The target is MntR, a bacterial transcriptional regulator.

Target sequence: MVSSESLEMYLETILLLEKSHGHAHGVEIARELGVSKASVTKAMKKLQTRGFIYKESYGTITLTERGMELSSSIYKKHELIKRYLMHSLNLEESEAEENACRMEHIVTDSFIKAAKTYLESQDILFR

Starting minibinder sequence: DEEEEKRYIKWVMNKLIRMARSGSPLSAKEMERIFSGIEKDLEKYGMKAELRELRRARREYRRRQ

Backbone model:
């Protein structure tokens, strides 16, 4: 079964593998995530249908512009959560970073909206 | 803008560091290539503090191999 947070994990794995040679292969993705080849095939079909990846000859996979935009949105959630945890709970940056990384794929839009409202109410400018 | 791009690159770097520390099942060769790719991005933007952090993590990774 492939959830939206699971698709985001696949996307991040592709992003990292692209830093190596500019592309990823399904076998590398399956290995890193500890999932079957069938699971990768299903997730890649879903990502491709949504316009987040290109699938090329010989099984190479790359992110589209829309895939990069989704990556950017995950990053923006990470930064917001980190800042929220630091300012609302007084967590050290390293602890906030760790929790933001764990949370960025699973929090609801309502959580993000509330965290943003809190930070704005504290007159905290985050660029 | 450039500052936002640097923050994004740092976020990607932190993903790699986490992958390396968690015991990635990728081969050492594959991991080294990813390290090199992100190092190139950090060098492009003159991100010296992040470069030092990445290189430290890379040395730690190599010791565990």
């Amino acid at each position: 079964m492939v959830s939206s947070e699971s698709l985001e994990m696949y996307l991040e794995t592709i992003l990292l593998l692209e830093k190596s040679h500019g592309h990823a292969h399904g076998v590398e993705i399956a290995r890193e995530l500890g999932v079957s080849k069938a699971s990768v095939t299903k997730a890649m079909k879903k990502l491709q249908t949504r316009g987040f990846i290109y699938k090329e000859s010989y099984g190479t996979i790359t992110l589209t512009e829309r895939g990069m935009e989704l990556s950017s949105s995950i990053y923006k959630k990470h930064e917001l959560i980190k800042r929220y945890l630091m300012h609302s709970l007084n967590l050290e940056e390293s602890e906030a970073e760790e929790n933001a990384c764990r949370m960025e794929h699973i929090v609801t839009d309502s959580f993000i909206k509330a965290a943003k409202t809190y930070l704005e109410s504290q007159d905290i400018l985050f660029r | 803008d450039e500052e936002e791009e640097k923050r994004y690159i740092k976020w990607v770097m932190n993903k790699l560091i986490r992958m390396a520390r968690s015991g990635s099942p990728l081969s050492a060769k594959e991991m080294e290539r990813i390290f090199s790719g992100i190092e190139k991005d950090l060098e492009k933007y003159g991100m010296k503090a992040e470069l030092r952090e990445l290189r430290r993590a890379r040395r730690e990774y190599r010791r565990r191999q």

Every structure and every effect on binding described here comes from computation, not experiment.

The substitution E4L, in the binder's first helix, has an unfavorable predicted effect on binding. Glu4 lies against target Tyr75 and hydrogen-bonds to it. Leucine cannot form that bond, which may matter, but the variant yields no reliable pose to inspect.

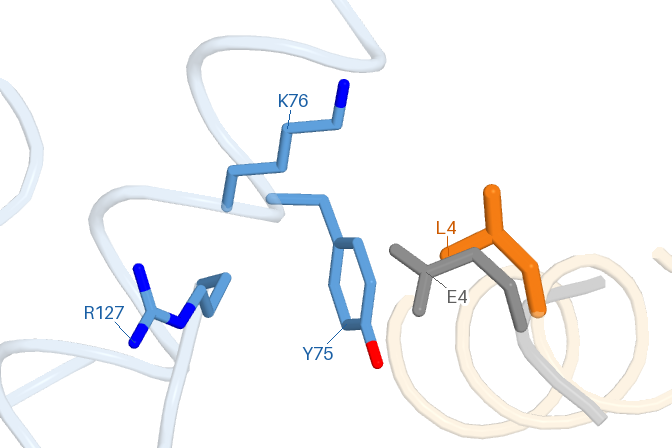
E4L beside target Tyr75, Lys76 and Arg127, with the old side chain gray, the new one orange and target residues blue. The close-ups each come from a single predicted structure, whose polar contacts are dashed; the text goes by what most predictions agree on, which may be fewer bonds.

The E30K variant is predicted to bind better and becomes the incumbent, the best design so far. In the second helix, Glu30 pairs with target Arg31 but sits near the like charge of Glu28. Lysine instead forms a salt bridge with Glu28, hydrogen-bonds to Ser20 and rests against Leu17 and Ser20, a plausible source of the gain.

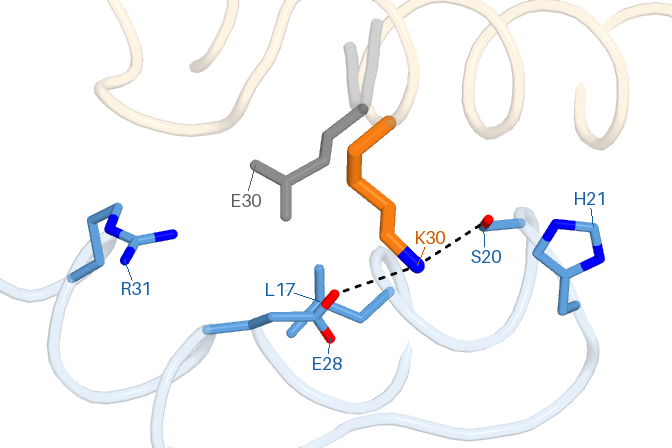
E30K with target Ser20, Glu28 and Arg31.

Note that I38Y, also in the second helix, weakens the computed affinity. Tyrosine keeps isoleucine's contact with target Lys19 and reaches target Leu16, while binder Val12 gains target Leu15. However, binder Lys30 loses target Leu17 and binder Ile34 loses target Leu16, suggesting that the ring displaces its neighbors.

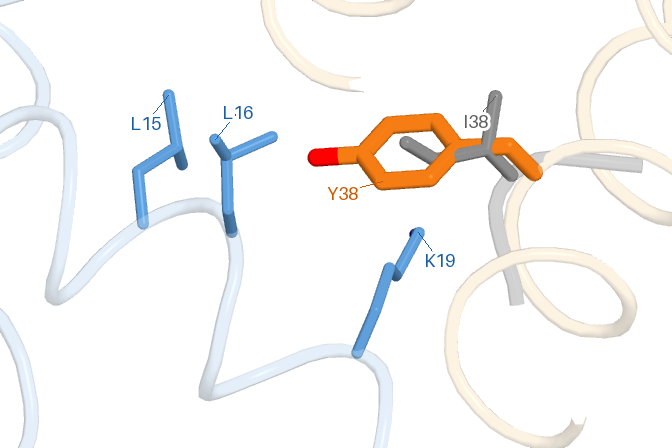
I38Y with target Leu15, Leu16 and Lys19.

For R7F, the predicted effect is strongly unfavorable. In the incumbent, Arg7 of the first helix both leans on target Tyr75 and hydrogen-bonds to it. Phenylalanine offers a flat face but no polar group; whether that is the cause is uncertain, since the complex cannot be modelled with confidence.

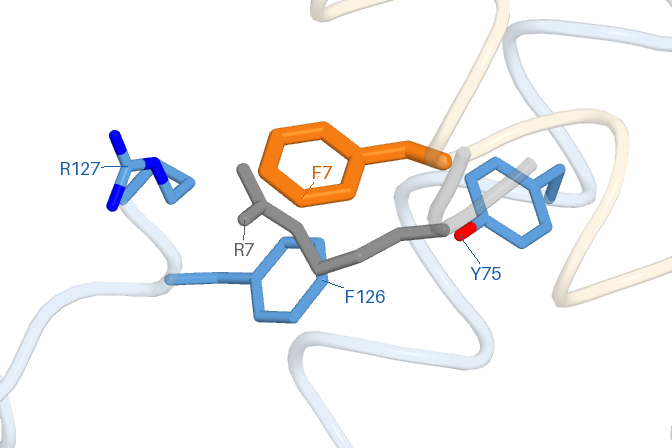
R7F with target Tyr75, Phe126 and Arg127.

With P25K, the binder is expected to bind better, and this variant becomes the incumbent. Pro25, in the loop after the first helix, lies against target Arg31 and Glu32. Lysine retains the Arg31 contact and makes a backbone hydrogen bond to Glu32. Proline has no amide hydrogen to donate, so replacing it may free the backbone to bond.

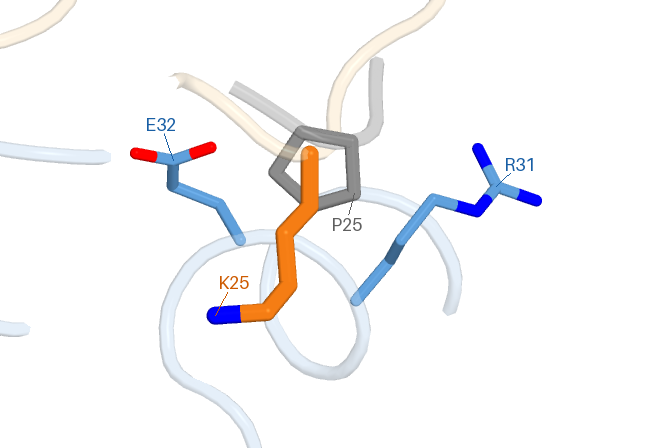
P25K with target Arg31 and Glu32.

The substitution Y8R sharply weakens the predicted affinity. Tyr8, in the first helix, hydrogen-bonds to target Ser71 and packs against Tyr75, whereas arginine only grazes this surface. Binder Glu4 gains a salt bridge with target Lys76 but loses its packing on Tyr75, and binder Trp11 no longer packs against target Glu104. A flexible, charged chain seems a poor stand-in for the ring.

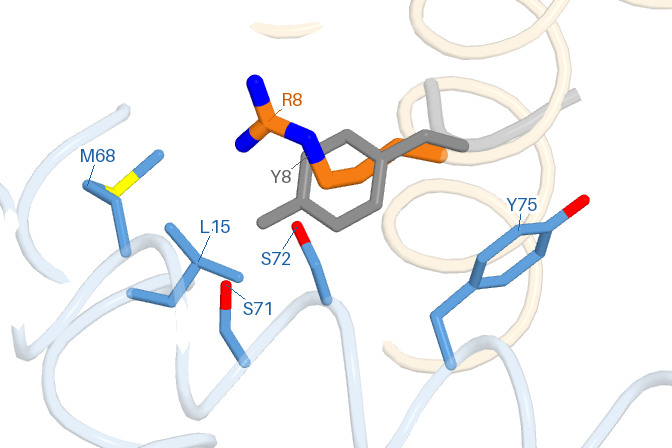
Y8R with target Met68, Ser71, Ser72 and Tyr75.

The computed effect of R18Y is unfavorable. Arg18, late in the first helix, forms a salt bridge with target Glu98 and lies against Cys101. Tyrosine finds no lasting partner, and both the hydrogen bond from binder Arg7 to target Tyr75 and the packing of binder Trp11 on target Glu104 disappear. This acidic patch appears to prefer a positive charge.

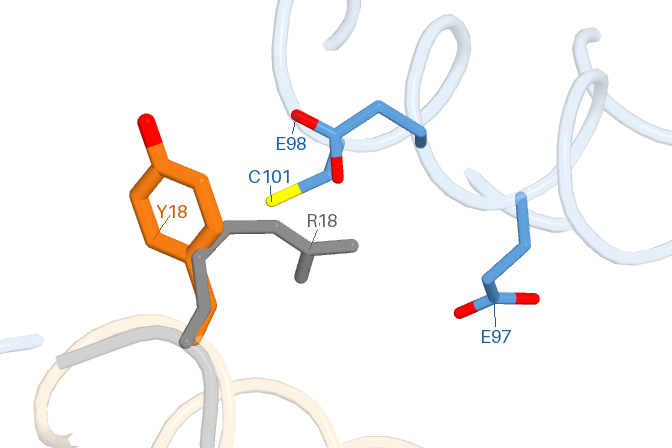
R18Y with target Glu97, Glu98 and Cys101.

The Y8I variant is predicted to bind far worse. Isoleucine trades tyrosine's contacts with target Ser71 and Tyr75 for packing on Leu15, Met68 and Ser72. Binder Trp11 and Val12 gain contacts too, but Trp11 leaves target His78, and binder Glu4 and Arg7 each lose an interaction with Tyr75. Together with Y8R, this suggests that tyrosine's ring and hydroxyl set the register of the helix.

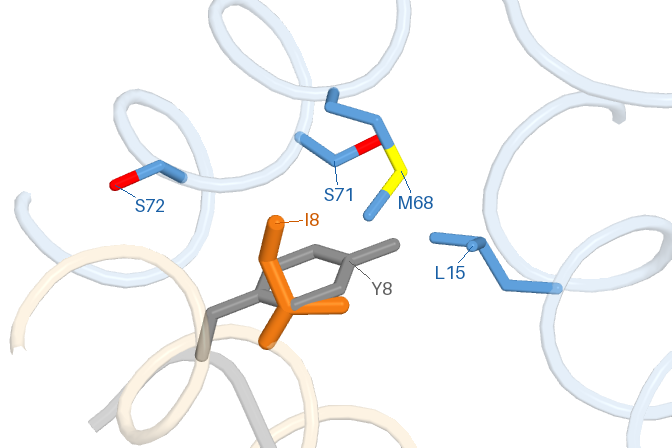
Y8I with target Leu15, Met68, Ser71 and Ser72, the old binder superimposed on the new pose.

In the second helix, R33A improves the predicted affinity, giving a new incumbent that also carries E30K and P25K. Arg33 by now only rests against target Ser20, and alanine does the same. The contacts do not explain the gain, though alanine favors helices and removes a positive charge one turn from binder Lys30.

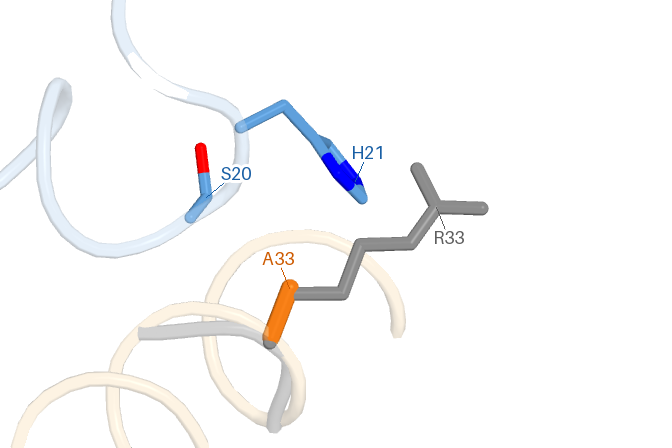
R33A with target Ser20 and His21.

For L16N, the modelled effect on binding is strongly unfavorable. The binder's Leu16, in the first helix, only brushes the target's Leu16, and the variant has no dependable pose. So slight a contact hardly accounts for the loss; leucine may instead support the binder's own fold, a role that suits polar asparagine poorly.

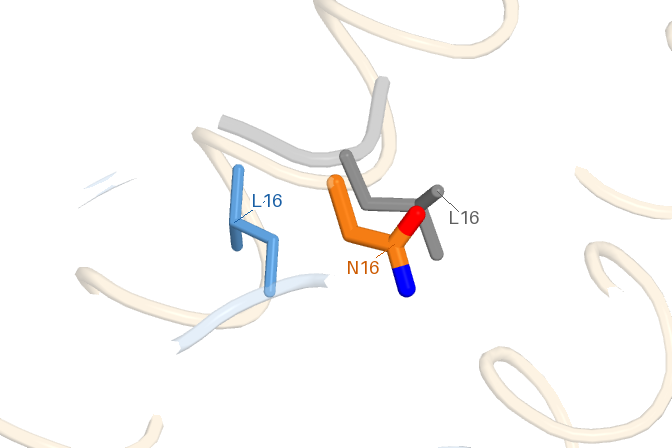
Binder substitution L16N beside the target's Leu16.

With V12A, the binder is expected to bind much worse. Val12, in the first helix, lightly touches target Leu15, Leu16 and Lys19, and alanine skims only Leu16. Binder Trp11 gains target Leu15, while binder Glu4 loses its hydrogen bond to target Tyr75. Valine may fill space that keeps the helix properly seated.

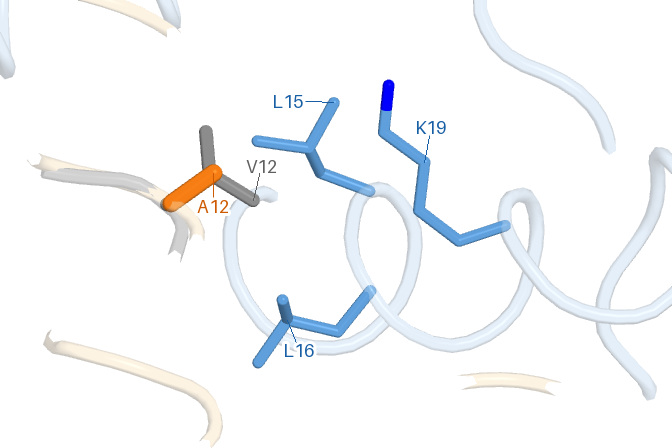
V12A with target Leu15, Leu16 and Lys19.

Note that K15R lowers the computed affinity. Lys15, in the first helix, forms salt bridges with target Glu12 and Glu104 and packs against Glu12 and Leu16. Arginine keeps the bridges and the Leu16 contact, adding packing on Cys101 and a hydrogen bond to His78. Yet binder Trp11 loses its hydrogen bond to Glu104, so the larger group may disturb a more valuable neighbor.

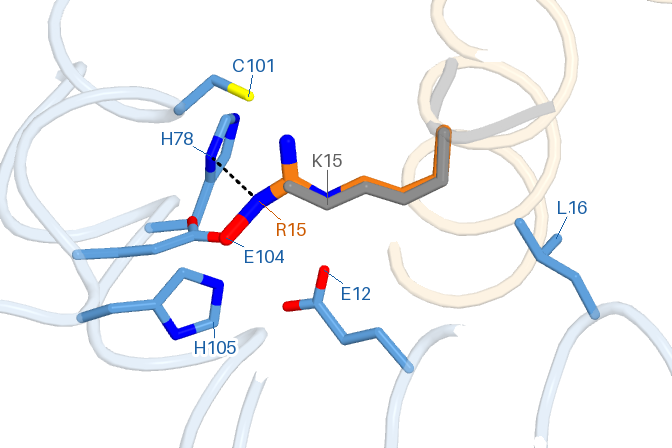
K15R with target Glu12, His78, Cys101 and Glu104.

The predicted effect of the loop substitution S24Y is strongly unfavorable. Ser24 hydrogen-bonds to target Glu32, whereas tyrosine merely lies across Glu32 and Gly34. Binder Lys25 also loses both its Arg31 contact and its backbone bond to Glu32, as though the ring pushes the loop out of place.

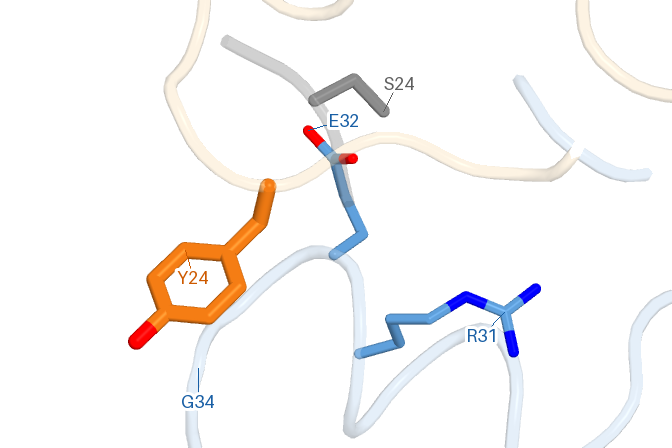
S24Y with target Arg31, Glu32 and Gly34.

The K25Y variant is predicted to bind far worse. Tyrosine preserves lysine's contact with target Arg31 and the backbone bond to Glu32, and adds packing on Glu32. The contacts leave the loss unexplained, but they show that the backbone bond alone cannot account for lysine's advantage.

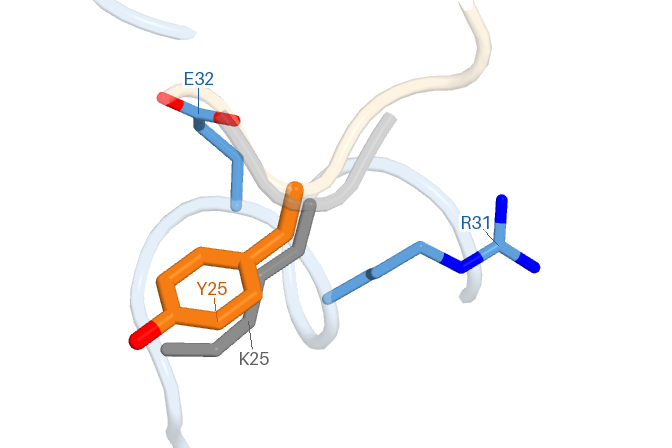
K25Y with target Arg31 and Glu32.

The substitution W11N greatly weakens the predicted affinity. From the first helix, Trp11 nestles among target Glu12, Ile74, Tyr75, His78 and Glu104, and hydrogen-bonds to Glu104. The variant cannot be placed with confidence, but asparagine is presumably too small and polar to replace the broad indole ring.

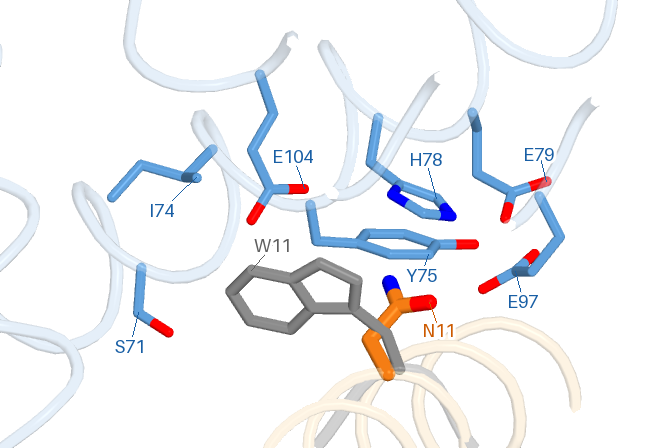
W11N superimposed on the earlier design's pose, with target Ile74, Tyr75, His78 and Glu104.

For S24N, the computed effect is unfavorable. Asparagine, although polar, scarcely reaches target Glu32, which serine engages by a hydrogen bond, and binder Lys25 again loses its backbone bond to that residue. Both replacements of Ser24 thus suggest that the loop needs a short side chain with a well-placed hydroxyl.

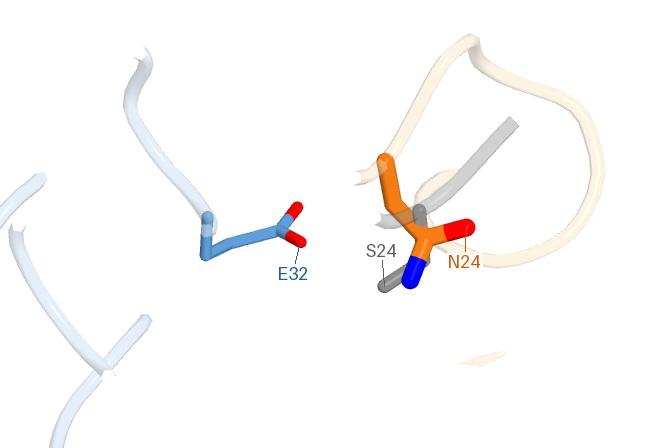
S24N with target Glu32.

The reversion K30E is predicted to bind about as well as the incumbent, which is retained. Glutamate gives up lysine's contacts with target Leu17, Ser20 and Glu28, and again pairs with Arg31 near the like charge of Glu28. The earlier advantage of lysine may therefore depend on context, since P25K and R33A are now present.

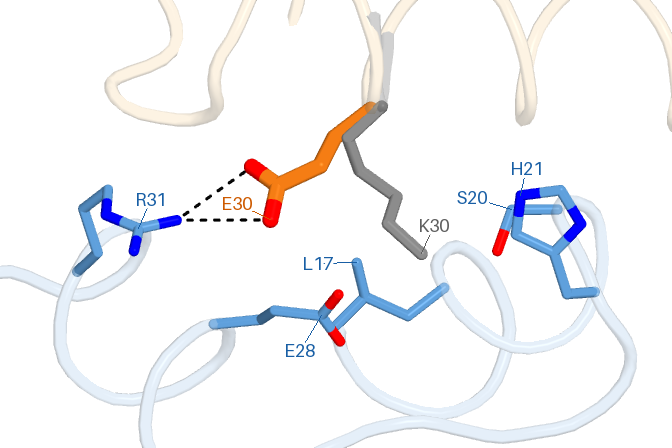
K30E with target Ser20, Glu28 and Arg31.

The best design overall combines P25K, E30K and R33A. It has a confidently modelled interface and is predicted to bind far better than the starting design.

Final sequence: DEEEEKRYIKWVMNKLIRMARSGSKLSAKKMEAIFSGIEKDLEKYGMKAELRELRRARREYRRRQ

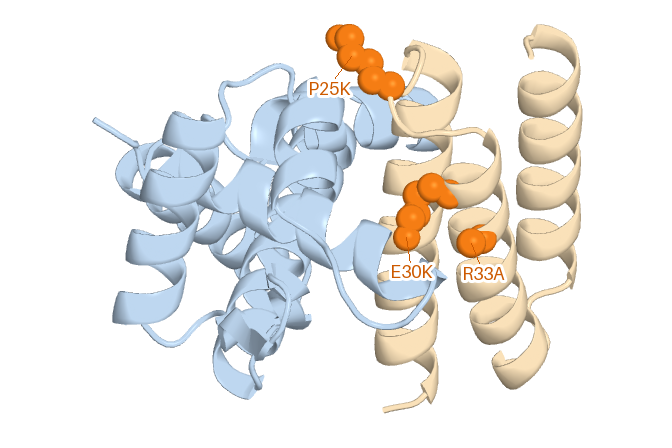
The final complex, with the target pale blue, the binder pale orange and the side chains that differ from the start as orange spheres.

The predictions favor a binder anchored by its first helix. Trp11 supplies a large ring between target Ile74, Tyr75, His78 and Glu104, while Tyr8 and the polar Glu4 and Arg7 gather around target Tyr75. Lys15 and Arg18 meet the target's Glu12, Glu104 and Glu98 with positive charge, and lysine is preferred to arginine at position 15. Binder Val12 and Leu16 are best left as they are, despite their light contacts.

In the loop, the predictions favor a small hydrogen-bonding serine at position 24 and lysine at 25, both engaging target Glu32. In the second helix, they favor alanine at 33 and isoleucine over tyrosine at 38, and accept either lysine or glutamate at 30 in the final design. The things to avoid are stripping polar groups from the binder residues around target Tyr75, replacing the aromatic anchors, and adding bulk for the sake of extra contacts, especially where it costs a neighbor its hydrogen bond.